The binder covers a patch of helices and adjoining loops on ClgR, a transcriptional regulator from Mycobacteriales. This surface mixes hydrophobic side chains with polar and charged ones.

Target sequence: MNVALVDDPVRVGATVRALRESNGWALGKFSSVIGMSHGHLANIEAGRKRCTPEMARKIADVLGVPLAAITTGIAPEVIAG

Starting binder, a nanobody: QVQLVESGGGLVQPGGSLRLSCAASGSSFSKMNVGWYRQAPGEQRESVASMLAKGPTFYADSVKGRFTISRDNAKNTVALQMNSLKPEDTAVYYCHALLKLSSSVINYWGQGTQVTVSS

Structure prediction before any mutation:
Amino acid sequence: MNVALVDDPVRVGATVRALRESNGWALGKFSSVIGMSHGHLANIEAGRKRCTPEMARKIADVLGVPLAAITTGIAPEVIAG
Amino acid sequence: QVQLVESGGGLVQPGGSLRLSCAASGSSFSKMNVGWYRQAPGEQRESVASMLAKGPTFYADSVKGRFTISRDNAKNTVALQMNSLKPEDTAVYYCHALLKLSSSVINYWGQGTQVTVSS
Repeated sequence: MNVALVDDPVRVGATVRALRESNGWALGKFSSVIGMSHGHLANIEAGRKRCTPEMARKIADVLGVPLAAITTGIAPEVIAG
Repeated sequence: QVQLVESGGGLVQPGGSLRLSCAASGSSFSKMNVGWYRQAPGEQRESVASMLAKGPTFYADSVKGRFTISRDNAKNTVALQMNSLKPEDTAVYYCHALLKLSSSVINYWGQGTQVTVSS
């Protein structure tokens, strides 16, 4: 079963970037701690790639914040047709 | 090396209030992200409220408007004011502190304090 964050990827990315920067993390160090390539995290923060629910939970855990700081919900991904 | 001790849990009626407090040992408290997690039987521990060392606070959707986190760096304490309590708030509440290092984090946990909301 595929699940996805219900929020717009641009909004999620901007939130992740703001949280990372306010907590004093450089992008490269943060990507290393969460187990993601520098480029992948940059794309997520820019909204060019979706943040998966698994990655959102990991980001929240490393920052010490509730998942609600990043997303308003997780729902099954609906495939048209 | 950091130790966290919670207090203030107990039995309360629905609609009531409790204030949880957490005392931290150590001199790094002001540099830590602090928060509260809770765990009900058979469920995963979830973040309820957090306060980053440099300012922002965050709440789980289920507690927004009812719970307020605060900290006192001079006394090395963090508190959770819980108002309008509901039976679904029943859980063991854990104080949490997170110290950011250059390439890693260290998590510290208290032993937990029971909060029971029942009619």

Structures and binding changes alike are computed rather than measured, reflecting how a prediction model rates each interface. Numbering runs sequentially along each chain. Every edit is made to the parent, the best binder so far.

Could Y59M/K100R cost the binder some of its grip on the target?

Result: Yes, the predicted grip loosens. CDR2 loses an aromatic ring, while CDR3 keeps a positive charge. Neither this variant nor the starting binder can be placed reliably on the target, so contacts offer no explanation.

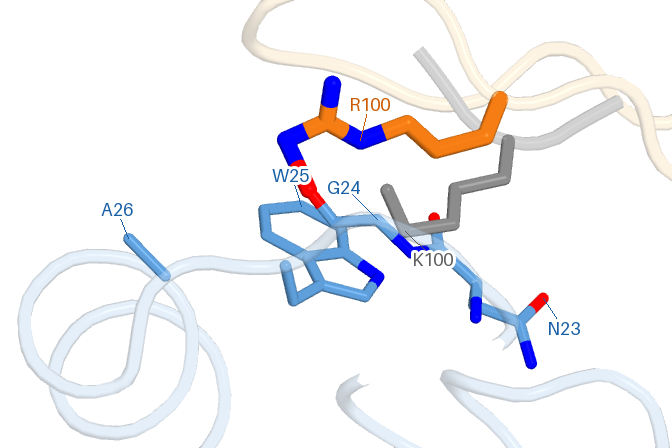
K100R is overlaid near target Asn23, Gly24 and Trp25, with the old side chain gray, the new one orange and target residues blue. Only one of the repeated predictions is pictured each time, with dashes for its possible hydrogen bonds; the text follows the consensus of the predictions, so the two can differ.

Is the effect of S50Y/F58Y on affinity enhancing, neutral or detrimental?

Result: Detrimental, by prediction. CDR2 gains a bulky ring at position 50 and a hydroxyl at 58. With the pose still uncertain, neither edit can be singled out.

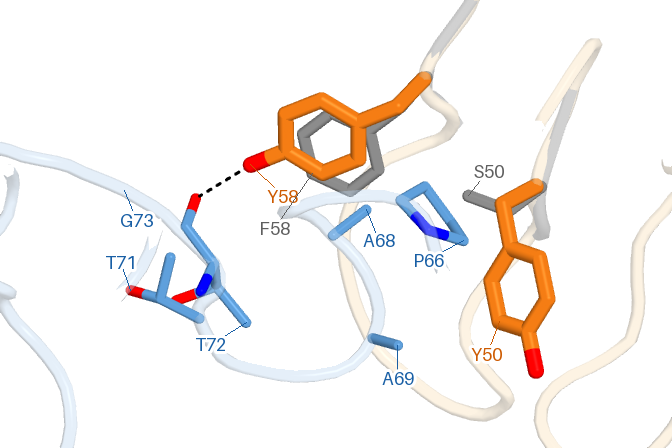
S50Y/F58Y is overlaid near target Pro66, Ala68 and Ala69.

For S50Q/Y59D, in which direction does binding move, if any?

Result: Downward: modelled binding deteriorates. One CDR2 side chain lengthens and another turns acidic, but there is no dependable pose to show why this matters.

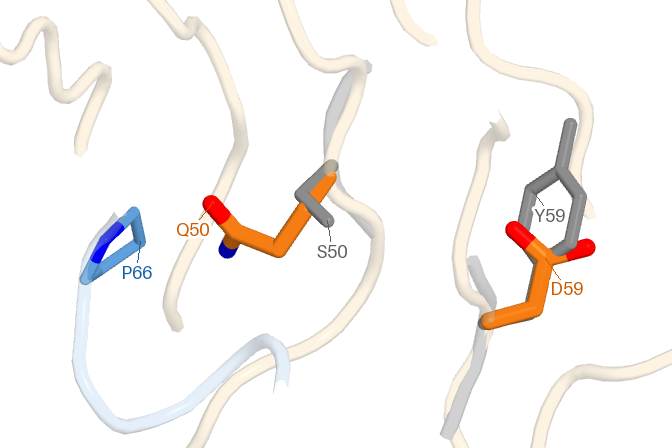
S50Q/Y59D is overlaid near target Pro66.

Could you tell me whether F58A/V105L improves affinity?

Result: No, predicted affinity drops. The edits remove a CDR2 ring and enlarge a hydrophobic CDR3 side chain. The binder's placement remains unresolved, as does the cause.

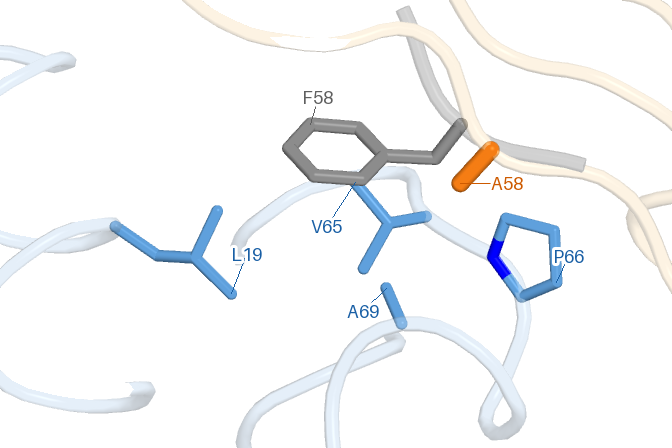
F58A is shown with target Leu19, Val65, Pro66 and Ala69.

Consider S104G. Does it raise, lower or preserve binding?

Result: It lowers predicted binding. Glycine may make CDR3 more flexible and costlier to order, though no reliable contacts support this. The starting binder remains the parent.

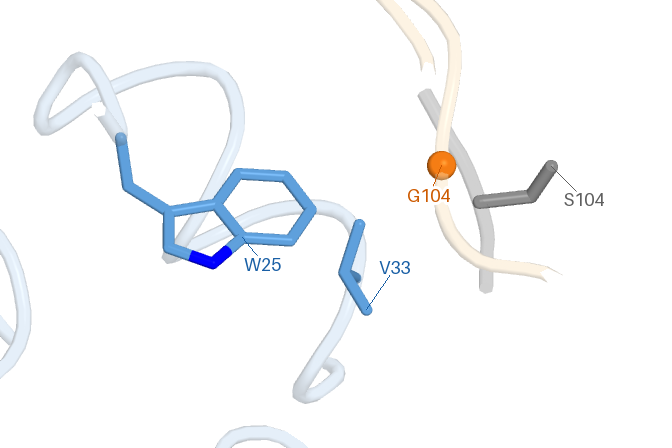
S104G is shown with target Trp25 and Val33.

Could L98I cost the binder some of its grip?

Result: No, the modelled grip tightens, and the edit is carried forward. The binder now has a credible pose, in which its CDR3 Ile98 only grazes target Asp61, Val62, Leu63 and Gly64. Such light contact explains little; isoleucine, which branches nearer the backbone, may help shape the loop.

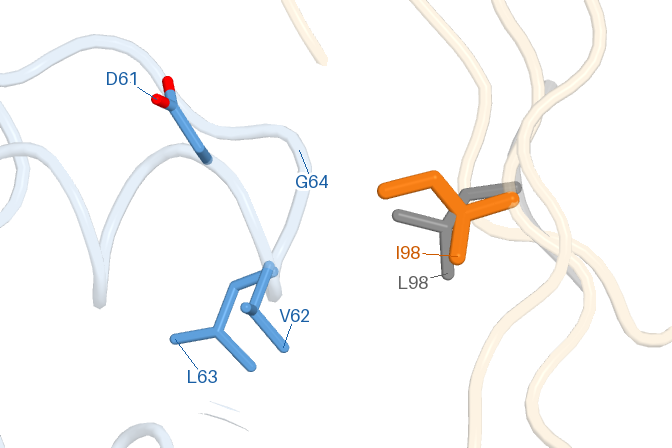
L98I is shown with target Asp61 through Gly64.

How would you classify S102D/V105I: enhancing, neutral or detrimental?

Result: Enhancing for predicted affinity, so both CDR3 edits join the parent. Binder Val105 rested against target Trp25, and the larger isoleucine also reaches target Val62, plausibly filling that hydrophobic patch better. Binder Asp102, like the serine before it, only brushes target Trp25 and Lys29, while binder Ser103 loses its hydrogen bond to that lysine. Credit cannot be divided between the edits.

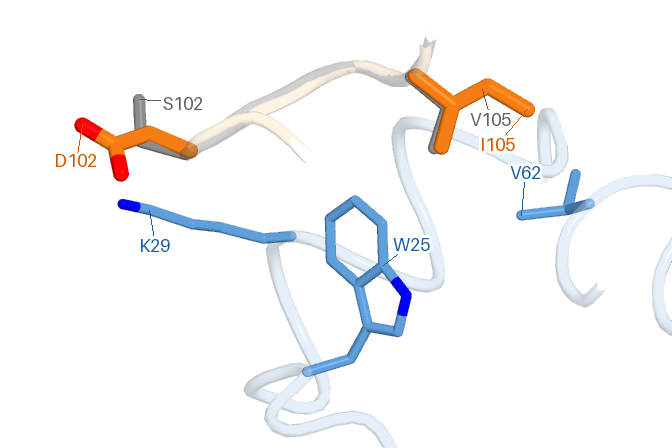
S102D/V105I is shown with target Trp25, Lys29 and Val62.

For I105P, what is the direction of any change in binding?

Result: Downward: computed binding deteriorates. In CDR3, proline keeps the contact with target Trp25 but loses target Val62, while binder Ser50 gains packing against target Val65. Proline also restricts the backbone, which may matter more than its shorter reach.

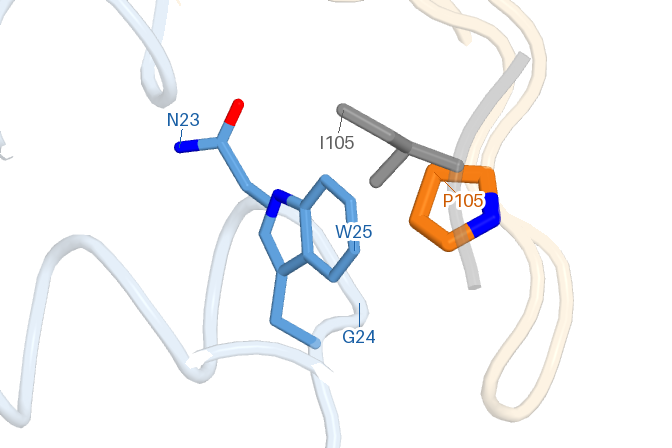
I105P is overlaid near target Asn23, Gly24 and Trp25.

Would you tell me whether D102E improves affinity?

Result: No, predicted affinity is about steady, and the parent keeps Asp102. The longer CDR3 glutamate turns a glancing contact with target Lys29 into a salt bridge. Binder Ser103 also regains its hydrogen bond to that lysine, and binder Ser50 meets target Val65. These additions bring no clear benefit, perhaps because polar contacts must compete with water.

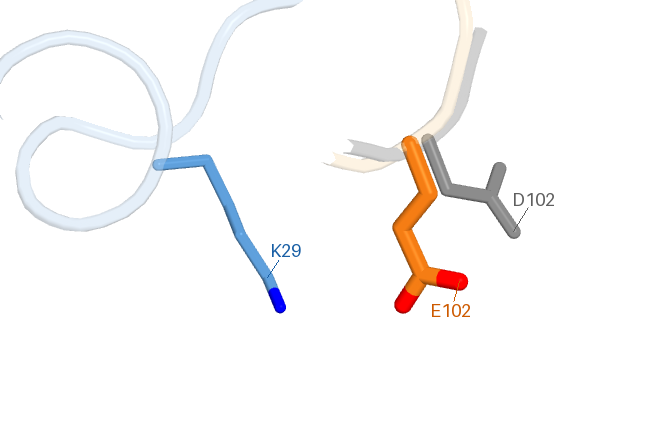
D102E is shown with target Lys29.

Consider S103D/I105V. Does it raise, lower or preserve binding?

Result: It roughly preserves modelled binding, and the parent stays. In CDR3, Ser103 only skimmed the target, whereas Asp103 lies against target Lys29 and forms a salt bridge. Binder Val105 keeps target Trp25 but gives up target Val62. A gain and a loss may cancel, or both may be minor.

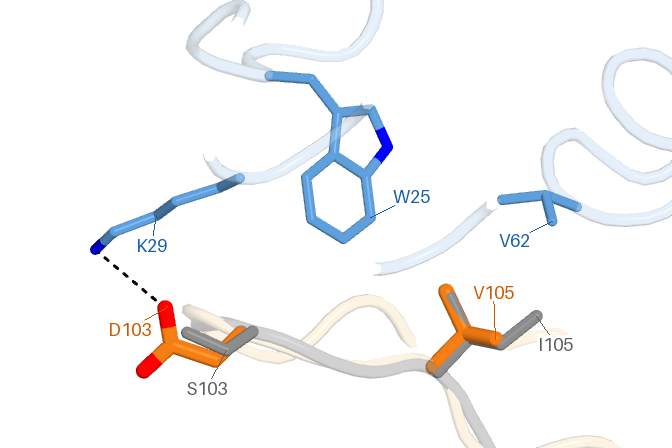
S103D/I105V is shown with target Trp25, Lys29 and Val62.

Could N33G/Y59R cost the binder some of its grip?

Result: Yes, the predicted grip loosens greatly, and the pose is no longer trustworthy. In the parent, CDR1 Asn33 hydrogen-bonds to target Asn23 and the backbone of target Leu63, while CDR2 Tyr59 merely grazes target Pro66 and Ala68. Glycine has no side chain to make those bonds, a likely cause, although the new arginine may contribute.

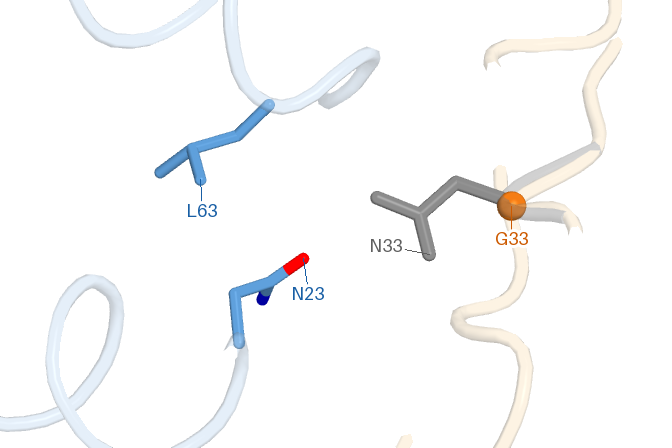
N33G is laid onto the parent's pose beside target Asn23 and Leu63.

Is N107R enhancing, neutral or detrimental to affinity?

Result: Enhancing, as modelled, and the edit is kept. CDR3 Asn107 had no consistent contact with the target. Arginine lies along target Asp61, forms a salt bridge with it and hydrogen-bonds to its backbone. Its length and positive charge appear well matched to this acidic site. Binder Ser50 also gains packing against target Val65.

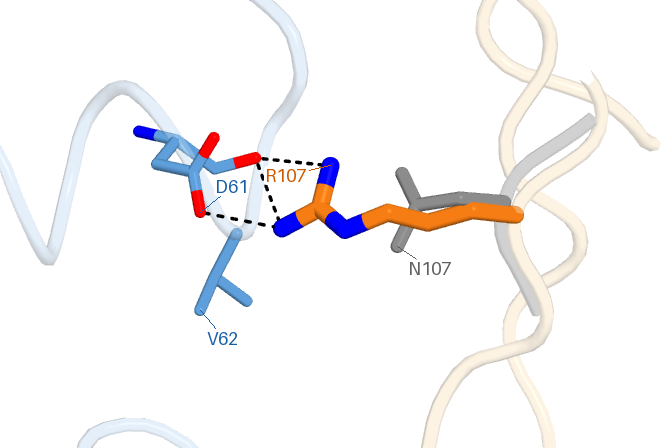
N107R is shown with target Asp61 and Val62.

For S103D/I106L, which way does binding move, if at all?

Result: Downward: predicted binding deteriorates. In the current parent's CDR3, Ser103 hydrogen-bonds to target Lys29, and Asp102 now forms a salt bridge with it. The new Asp103 pairs with that lysine while the Asp102 bridge disappears, suggesting that the acids compete. Binder position 106 makes no lasting target contact either way, though leucine could act indirectly.

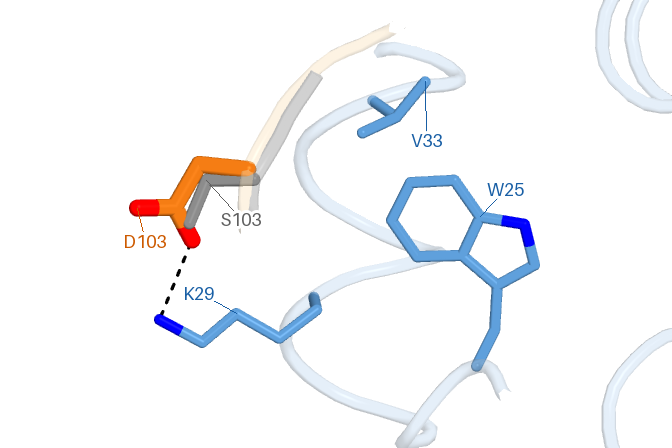
S103D is shown with target Trp25, Lys29 and Val33.

May I ask whether S50A/P56E improves affinity?

Result: Yes, computed affinity improves, and both CDR2 edits are carried forward. Binder Ala50 still sits against target Val65 but lacks serine's hydrogen bond to the backbone of target Gly64. A small nonpolar group may suit the valine better. Binder position 56 has no stable target contact before or after, yet its contribution cannot be excluded.

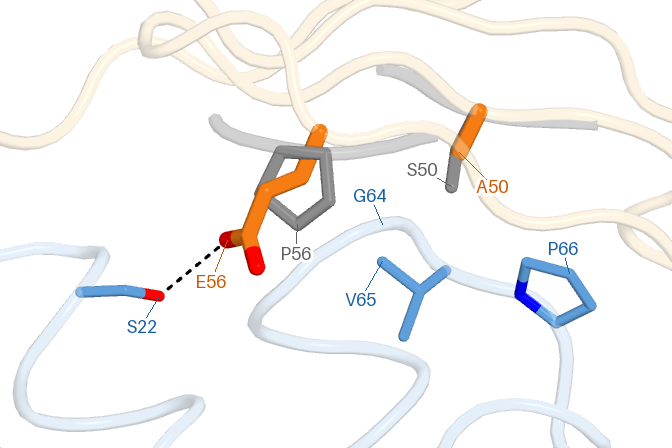
S50A/P56E is shown with target Ser22, Gly64, Val65 and Pro66.

Consider A50Q. Does it raise, lower or preserve binding?

Result: It lowers predicted binding sharply. The CDR2 alanine nestled against target Val65, and glutamine presses on target Gly64 and Pro66 as well. The extra contact probably reflects crowding, or a polar amide forced against a nonpolar surface. The earlier losses with tyrosine and glutamine here fit that reading, though each came with another edit.

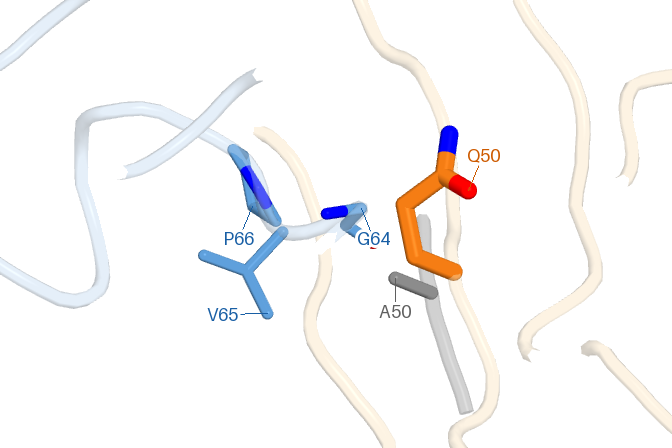
A50Q is shown with target Gly64, Val65 and Pro66.

Could S103D/S104G cost the binder some of its grip?

Result: Yes, the expected grip loosens. CDR3 position 103 goes from faint contact in this parent to a salt bridge with target Lys29, and binder Asp102 again loses its own. Binder position 104 only brushes target Trp25 and Val33 before and after. Because S104G was unfavorable alone, competition between the acids need not be the cause.

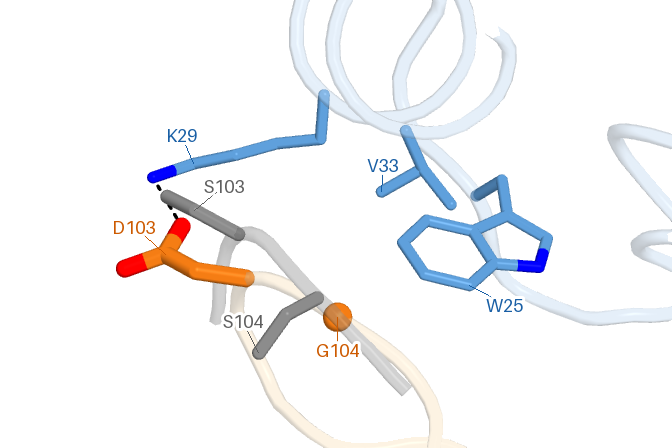
S103D/S104G is shown with target Trp25, Lys29 and Val33.

The best design overall carries S50A/P56E/L98I/S102D/V105I/N107R. Its interface is modelled with confidence, and it is predicted to bind far better than the starting binder.

Final sequence: QVQLVESGGGLVQPGGSLRLSCAASGSSFSKMNVGWYRQAPGEQRESVAAMLAKGETFYADSVKGRFTISRDNAKNTVALQMNSLKPEDTAVYYCHAILKLDSSIIRYWGQGTQVTVSS

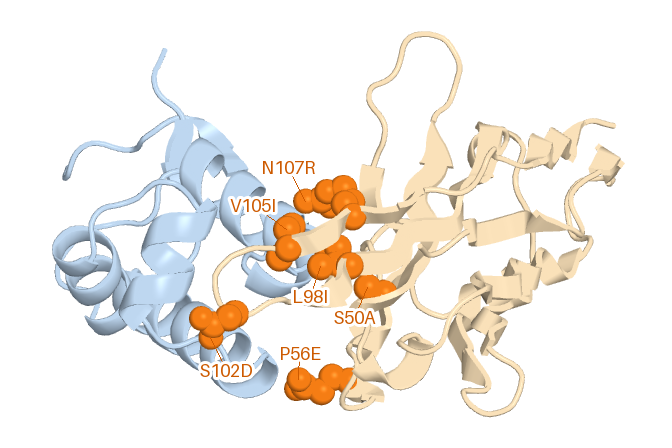
The final complex shows the target in pale blue, the binder in pale orange and side chains that differ from the start as orange spheres.

What does this target want from a binder?

The predictions favor hydrophobic packing supported by well-placed polar contacts. Binder Phe58 lays its ring against target Leu19, Val65, Pro66 and Ala69, while the binder's small Ala50 and framework Ser47 meet target Val65 and Pro66, respectively. In CDR3, hydrophobic Ile105 spans target Trp25 and Val62, the long Lys100 lies along target Asn23 through Trp25, and isoleucine is preferred to leucine at position 98.

For polar contacts, the predictions favor binder Asn33 bonding to target Asn23 and the Leu63 backbone, binder Arg107 pairing with target Asp61, and an acid at binder position 102 facing target Lys29. A second acid at 103 shows no benefit in the combinations tried. The predictions argue against a large side chain at binder position 50, glycine at 104, proline at 105 and, less certainly, stripping the side chain from 33 or 58.